# Reshaping a nanobody interface, side chain by side chain

The target is phosphoribosylpyrophosphate synthetase from Acidimicrobiales.

Target sequence: MDSPDTVTDAVKLLAAEGYGEDFELVGGVLQWGDRQATCTVGDVQVERLYRFEGPSDPGDEMIVFGLYDPASDTRGTLASGFGPSADPEVLDHLVGLTTRYRPMP

Starting nanobody, numbered sequentially along the chain: QLQLVESGGGLVQAGGSMRLSCAASGSGDFLWTGWHRQAPGKQRELVAAINDGIAIYDDSVKGRFTISRDNTKNTVYLQMNSLKVEDTAVYYCARLDSTGSGFETYWGQGTQVTVSS

Here is the predicted structure of the unmutated complex.
Amino acid sequence: MDSPDTVTDAVKLLAAEGYGEDFELVGGVLQWGDRQATCTVGDVQVERLYRFEGPSDPGDEMIVFGLYDPASDTRGTLASGFGPSADPEVLDHLVGLTTRYRPMP
Amino acid sequence: QLQLVESGGGLVQAGGSMRLSCAASGSGDFLWTGWHRQAPGKQRELVAAINDGIAIYDDSVKGRFTISRDNTKNTVYLQMNSLKVEDTAVYYCARLDSTGSGFETYWGQGTQVTVSS
Repeated sequence: MDSPDTVTDAVKLLAAEGYGEDFELVGGVLQWGDRQATCTVGDVQVERLYRFEGPSDPGDEMIVFGLYDPASDTRGTLASGFGPSADPEVLDHLVGLTTRYRPMP
Repeated sequence: QLQLVESGGGLVQAGGSMRLSCAASGSGDFLWTGWHRQAPGKQRELVAAINDGIAIYDDSVKGRFTISRDNTKNTVYLQMNSLKVEDTAVYYCARLDSTGSGFETYWGQGTQVTVSS
């Protein structure tokens, strides 16, 4: 089992594992499918979790989730800044997601 | 091996206050530390979690509970004010730590909090 070294590698690995949609988080809502599909961030399951040092500064962390929305039976990837420069509202949602991490066997 | 040691539970009257502590034995990199609770016959639920100064709370405790961390003691605290009978539960300290291959959640033994009317 190889751990990815970069955000790009994590996204590629997750896509190969079935997390093919590209999720965006906006105001507590996850969007995908060219913003035609949505769900509430609180309703998804967190099946994969990776954390990386940011591309610019050592203190700028990035986080990558493999998410499952059971209502639409959709799996996708959410990548976001997770360090002190991130939007506080976004960080609240991201911390909430990490508390729901349940790795798939 | 990380161990989490809770303290501070017990019996308290409704409207009262109580502070729980959770000391981590050992170093480690973690994403969040916090508290869950489990009332009899119910599922374990998140109460509060903190990551590097960002605190989140379950809606049922917002405004009454405060989570904080003392970096020098590697200890997290849950200040519980205006306690209600429905806050009665076993409270578990938890932490999501980095491992060599991913992340793992570590749990304390739990401490009973009983709120009497």

Every structure and effect on binding here comes from a prediction model, and none is measured.

## Round 1: Positions 29 and 98

The binder takes D to E at position 29 in CDR1 and S to E at position 98 in CDR3. Predicted affinity stays about the same.

D29 forms a salt bridge with the target's R51, and S98 hydrogen-bonds to that same arginine. In the variant, E29 lets go and E98 takes over the salt bridge, so gain and loss may cancel. The starting design remains the incumbent.

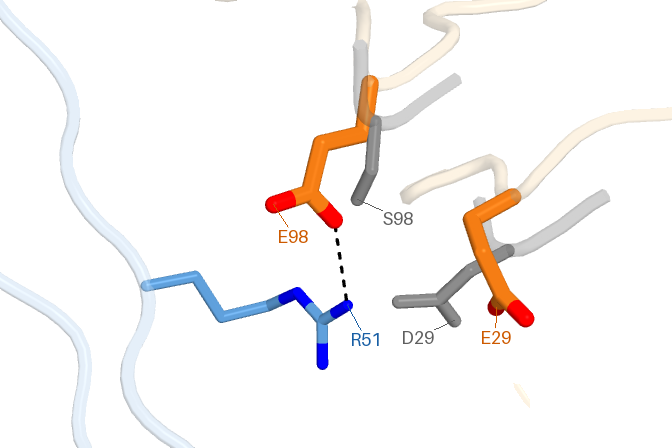
D to E at position 29 and S to E at position 98 beside target R51, with old side chains gray, new ones orange and target residues blue. Dashes in these pictures mark polar contacts in a single prediction; some don't hold up in repeat predictions, and the text doesn't count them.

## Round 2: Position 96

With L to F at position 96 in CDR3, the binder is predicted to underperform the incumbent badly.

L96 rests against the target's T98. With the larger, stiffer phenylalanine, no reliable bound structure emerges, so contacts cannot explain the drop. Leucine stays.

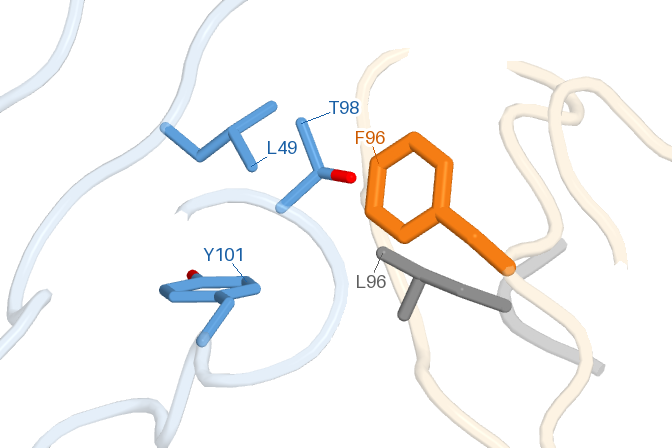
L to F at position 96, with target L49, T98 and Y101.

## Round 3: Positions 32 and 55

This variant pairs W to I at position 32 in CDR1 with A to R at position 55 in CDR2. Its computed affinity sinks far below the incumbent's.

W32 lies against the target's T98 and T99 and hydrogen-bonds to the T98 backbone, while A55 only grazes target D92. The variant's placement is uncertain. Losing the indole ring is a plausible cause, though the arginine may contribute. Both changes are dropped.

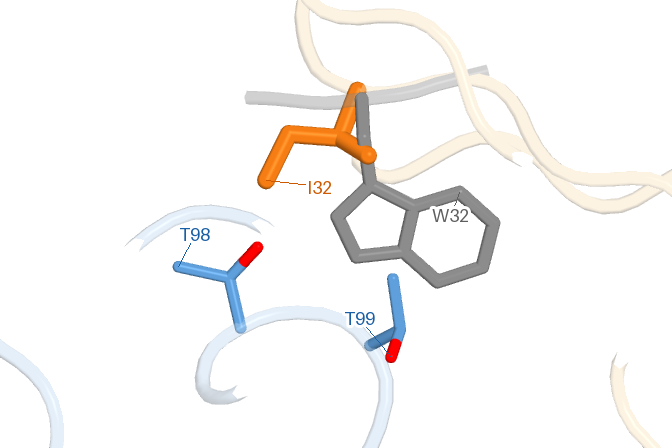
W to I at position 32, overlaid on the earlier pose, with target T98 and T99.

## Round 4: Position 32

Given W to Q at position 32, the binder's hold is predicted to loosen sharply.

No dependable complex results. Glutamine can donate a hydrogen bond as tryptophan does, which suggests that the broad aromatic face matters against this target helix. W32 stays.

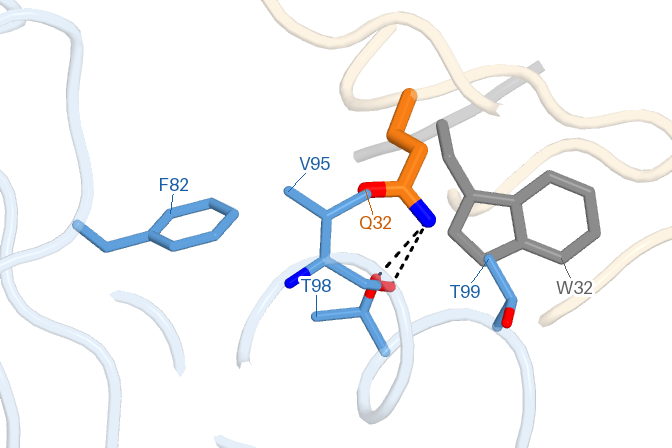
W to Q at position 32, with target F82, V95, T98 and T99.

## Round 5: Position 51

N to F at position 51 in CDR2 is expected to raise affinity.

Both side chains touch the target's F82 and V95, but a nonpolar ring probably suits that greasy patch better than an amide. Elsewhere, binder I54 reaches target V95, I56 trades target D92 for G96, and S101 gains a hydrogen bond to target S3. Binder L31 and L96 lose target L49 and T98, respectively. This variant becomes the incumbent.

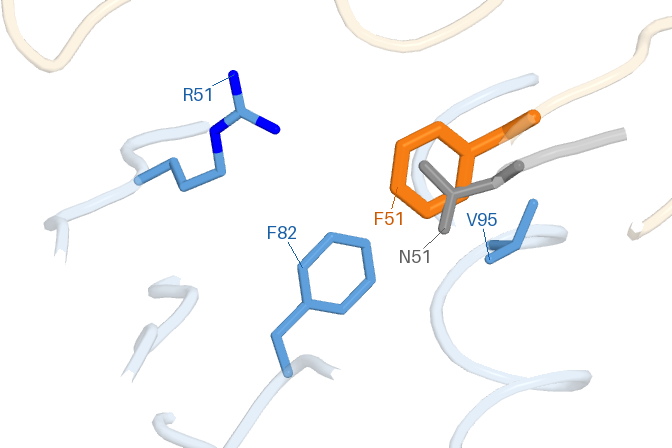
N to F at position 51, with target R51, F82 and V95.

## Round 6: Positions 96 and 101

CDR3 takes L to W at position 96 and S to L at position 101. Predicted affinity falls steeply.

In the incumbent, L96 touches target Y101. Binder S101 sits against target F52 and hydrogen-bonds with S3 and the backbones of P4 and R51. Extra bulk or the missing hydroxyl could hurt, but the variant's structure is too uncertain to tell. Neither change is kept.

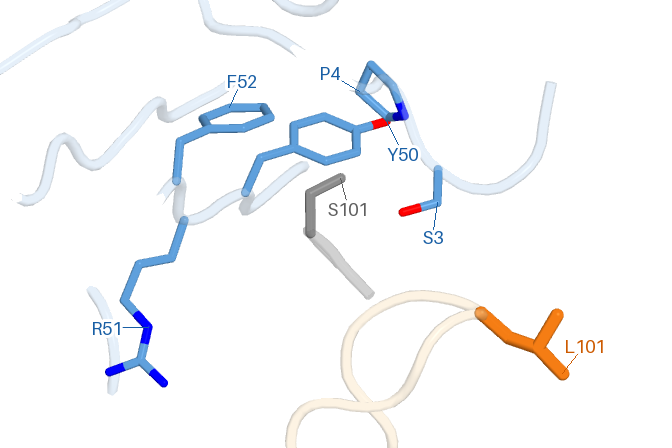
S to L at position 101, overlaid on the earlier pose, with target S3, P4, R51 and F52.

## Round 7: Positions 30 and 101

With F to Y at position 30 in CDR1 and S to T at position 101, the modelled binder underperforms the incumbent.

Either ring at position 30 only brushes target R51. T101 keeps the contacts with target P4, R51 and F52 but stops hydrogen-bonding to S3, perhaps because its added methyl group disturbs a close fit. Binder I54 and I56 also lose some packing. The incumbent stands.

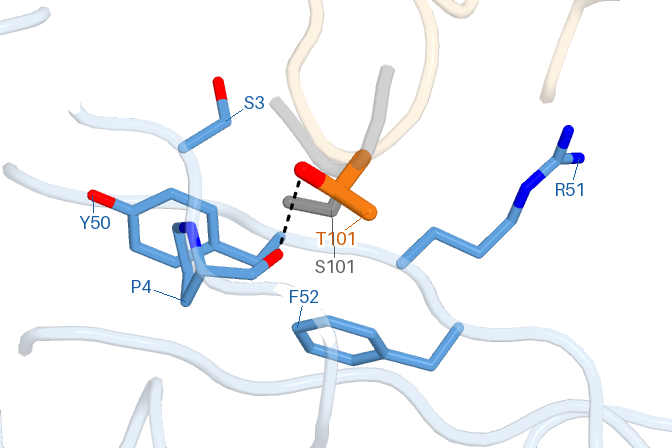
S to T at position 101, with target S3, P4, R51 and F52.

## Round 8: Positions 54 and 103

Next come I to Y at position 54 in CDR2 and F to L at position 103 in CDR3. Computed affinity sinks below the incumbent's.

Y54 exchanges nonpolar contact with target L91 and V95 for hydrogen bonds to D92 and the P88 backbone. L103 still meets target L49 and R51 but loses Y50. The new polar bonds apparently do not repay the lost packing, and both changes are set aside.

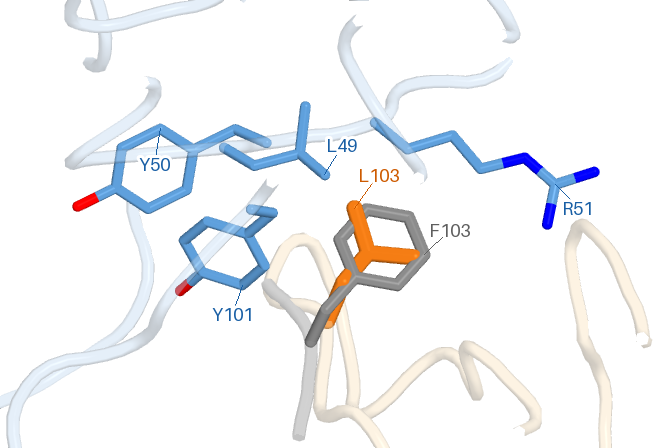
F to L at position 103, with target L49, Y50, R51 and Y101.

## Round 9: Positions 98 and 101

Given S to Y at position 98 and S to G at position 101, the binder's grip is predicted to loosen.

Y98 gives up serine's hydrogen bond to target R51 and finds no lasting partner. G101 merely skims target S3, leaving its polar network behind. Binder L96 and F103 pick up target T98 and Y101, respectively, but seemingly too little to compensate. Both serines stay.

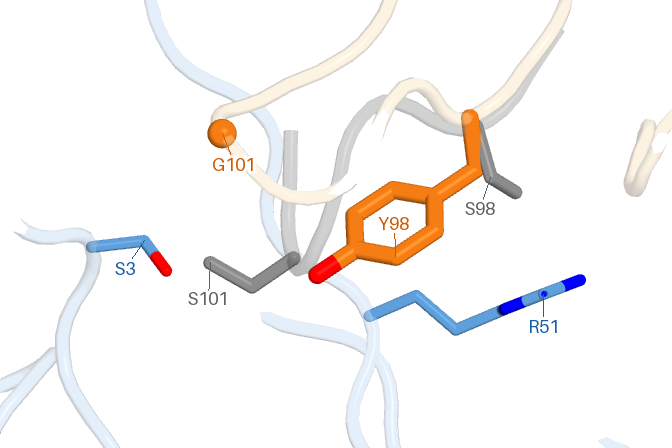
S to Y at position 98 and S to G at position 101, with the old binder overlaid on the new pose beside target S3 and R51.

## Round 10: Position 101

S to T at position 101, now alone, is expected to lower affinity greatly.

T101 retains a hydrogen bond to target S3, but loses its own backbone's bond to that residue and its link to P4. Binder S98 also releases target R51. Threonine's branching may distort the loop, though the contacts do not clearly explain why the penalty exceeds that of round 7. Serine is retained.

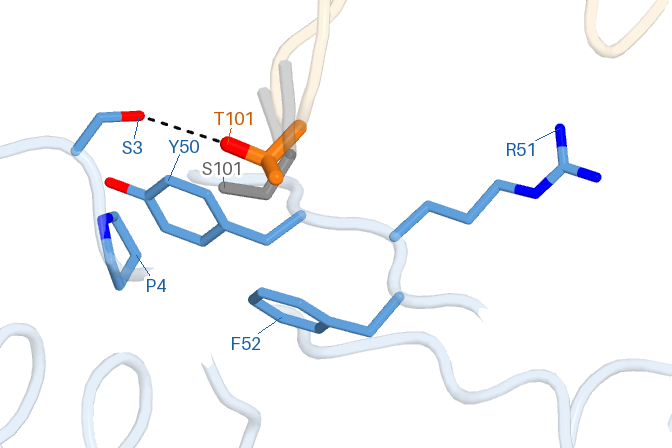
S to T at position 101, with target S3, P4, Y50, R51 and F52.

## Round 11: Positions 56 and 103

The changes are I to M at position 56 in CDR2 and F to M at position 103. Predicted affinity goes down.

I56 covers target V95, G96 and T99, whereas M56 reaches only V95. F103 spans target L49, Y50 and R51, whereas M103 keeps only L49. Methionine is nonpolar too, so shape and rigidity probably count here. Neither change carries forward.

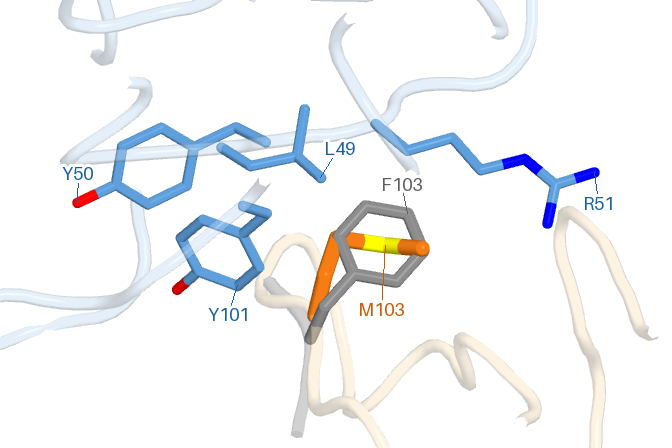
F to M at position 103, with target L49, Y50, R51 and Y101.

## Round 12: Positions 99 and 103

With T to E at position 99 and F to I at position 103, both in CDR3, the binder is predicted to trail the incumbent by a wide margin.

Binder T99 hardly meets target S3, while F103 lies across the target strand around L49. The variant has no trustworthy placement, leaving both the new charge and the missing ring as suspects. The incumbent is unchanged.

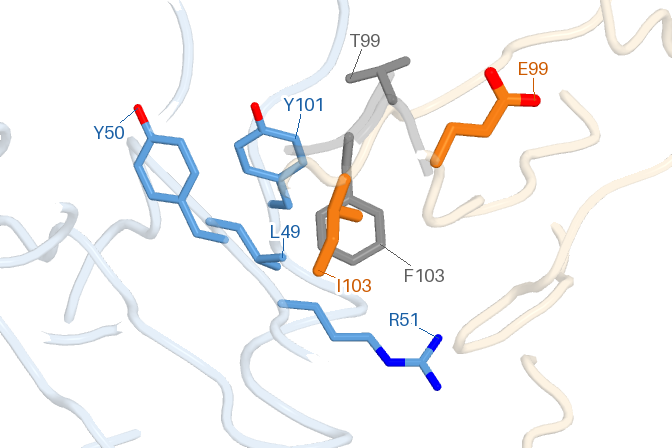
T to E at position 99 and F to I at position 103, with target L49, Y50, R51 and Y101.

## Round 13: Positions 96 and 105

This variant combines L to F at position 96 with T to L at position 105 in CDR3. Its computed affinity rises above the incumbent's.

F96 settles against target L49 and T98, where leucine touched Y101. L105 reaches target T99, where threonine had no stable partner. The binder shifts, bringing W32 and framework residue L46 onto target V95 and breaking W32's contacts with T98.

The same phenylalanine fares badly in round 2, so its value seems to depend on L105, F51 or both. The pair joins the incumbent.

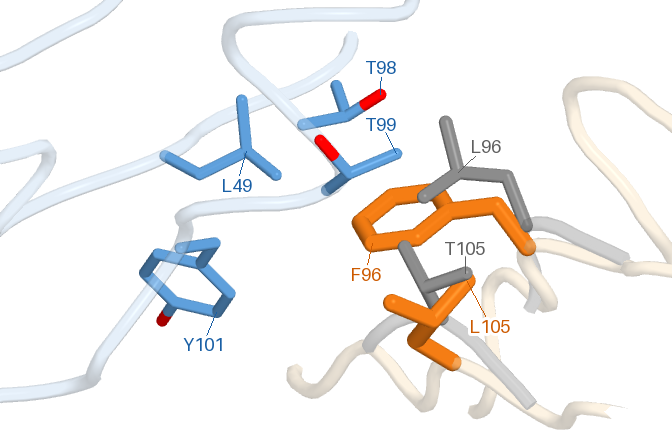
L to F at position 96 and T to L at position 105, with the old binder overlaid on the new pose beside target L49, T98, T99 and Y101.

## Round 14: Positions 51 and 100

F to I at position 51, together with G to S at position 100 in CDR3, is expected to raise affinity.

I51 keeps the ring's contacts with target F82, L91 and V95, losing L94. Binder W32 now reaches target F82, and D52 meets P84, perhaps because the smaller side chain makes room. The gain comes despite binder D58 approaching the similarly charged target D92. Position 100 has no persistent contact either way, but serine might stiffen the loop, so credit cannot be assigned. Both changes carry forward.

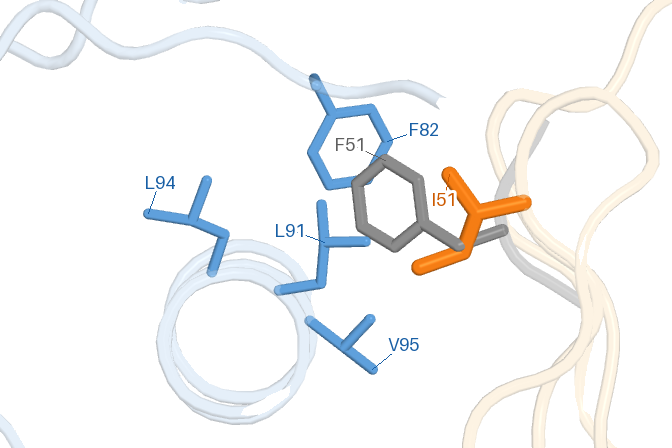
F to I at position 51, with target F82, L91, L94 and V95.

## Round 15: Positions 56 and 103

Given I to D at position 56 and F to M at position 103, the binder's hold is predicted to weaken drastically.

I56 now leans on target P88 and L91, and F103 on target L49, R51 and Y101. The variant cannot be placed reliably, but burying a charge against nonpolar residues and removing a ring could each be costly. Both changes are discarded.

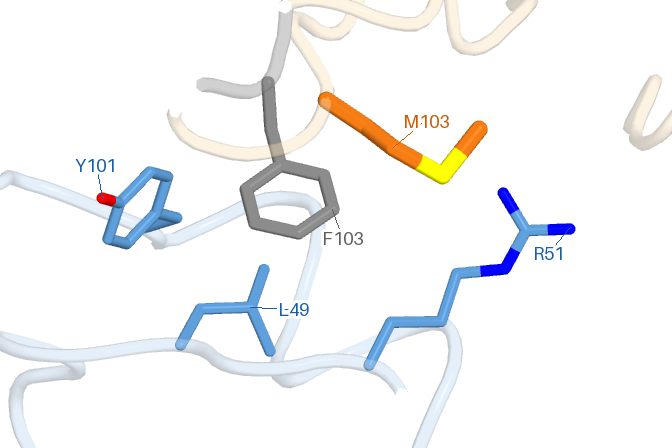
F to M at position 103, overlaid on the earlier pose, with target L49, R51 and Y101.

## Round 16: Positions 52 and 96

The binder takes D to F at position 52 in CDR2 and F to H at position 96. Predicted affinity plunges.

D52 sits against target P84, where a ring may not fit, and the more polar histidine may poorly replace F96 against target L49 and T98. No convincing bound structure emerges to separate these ideas. The incumbent stays.

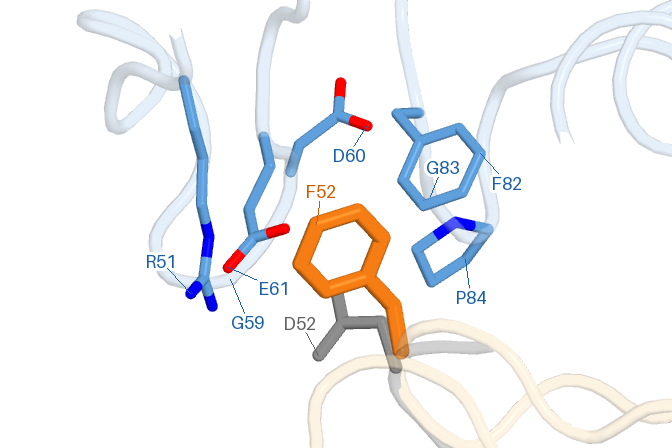
D to F at position 52, overlaid on the earlier pose, with target residues including D60, F82 and P84.

## What this target wants

The best design is the round 14 variant: QLQLVESGGGLVQAGGSMRLSCAASGSGDFLWTGWHRQAPGKQRELVAAIIDGIAIYDDSVKGRFTISRDNTKNTVYLQMNSLKVEDTAVYYCARFDSTSSGFELYWGQGTQVTVSS

It carries I51, F96, S100 and L105, and is predicted to bind far better than the start, with a confidently modelled interface.

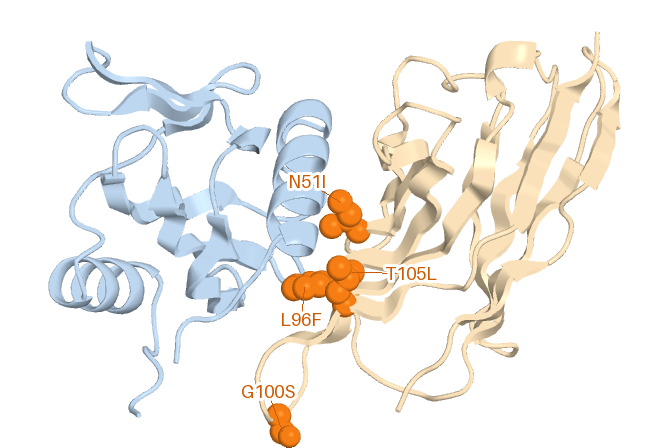
The final complex, with the target pale blue, the binder pale orange and side chains that differ from the start as orange spheres.

The predictions favor a largely nonpolar binding face. Position 51 suits a hydrophobic side chain against target F82, L91 and V95, with binder I56 nearby on target P88 and L91. Tryptophan is preferred at 32, where it both packs and hydrogen-bonds to the helix, and phenylalanine at 103, against target L49, R51 and Y101. F96 is favored in the company of L105, the two covering target L49, T98 and T99.

The predictions argue against giving up the rings at 32 and 103, putting a charge at 56, or enlarging 96 without supporting changes, although much of that evidence comes from paired changes. They also favor keeping a small serine at 101: every variant replacing it ranks lower, though all of them precede the shift in pose.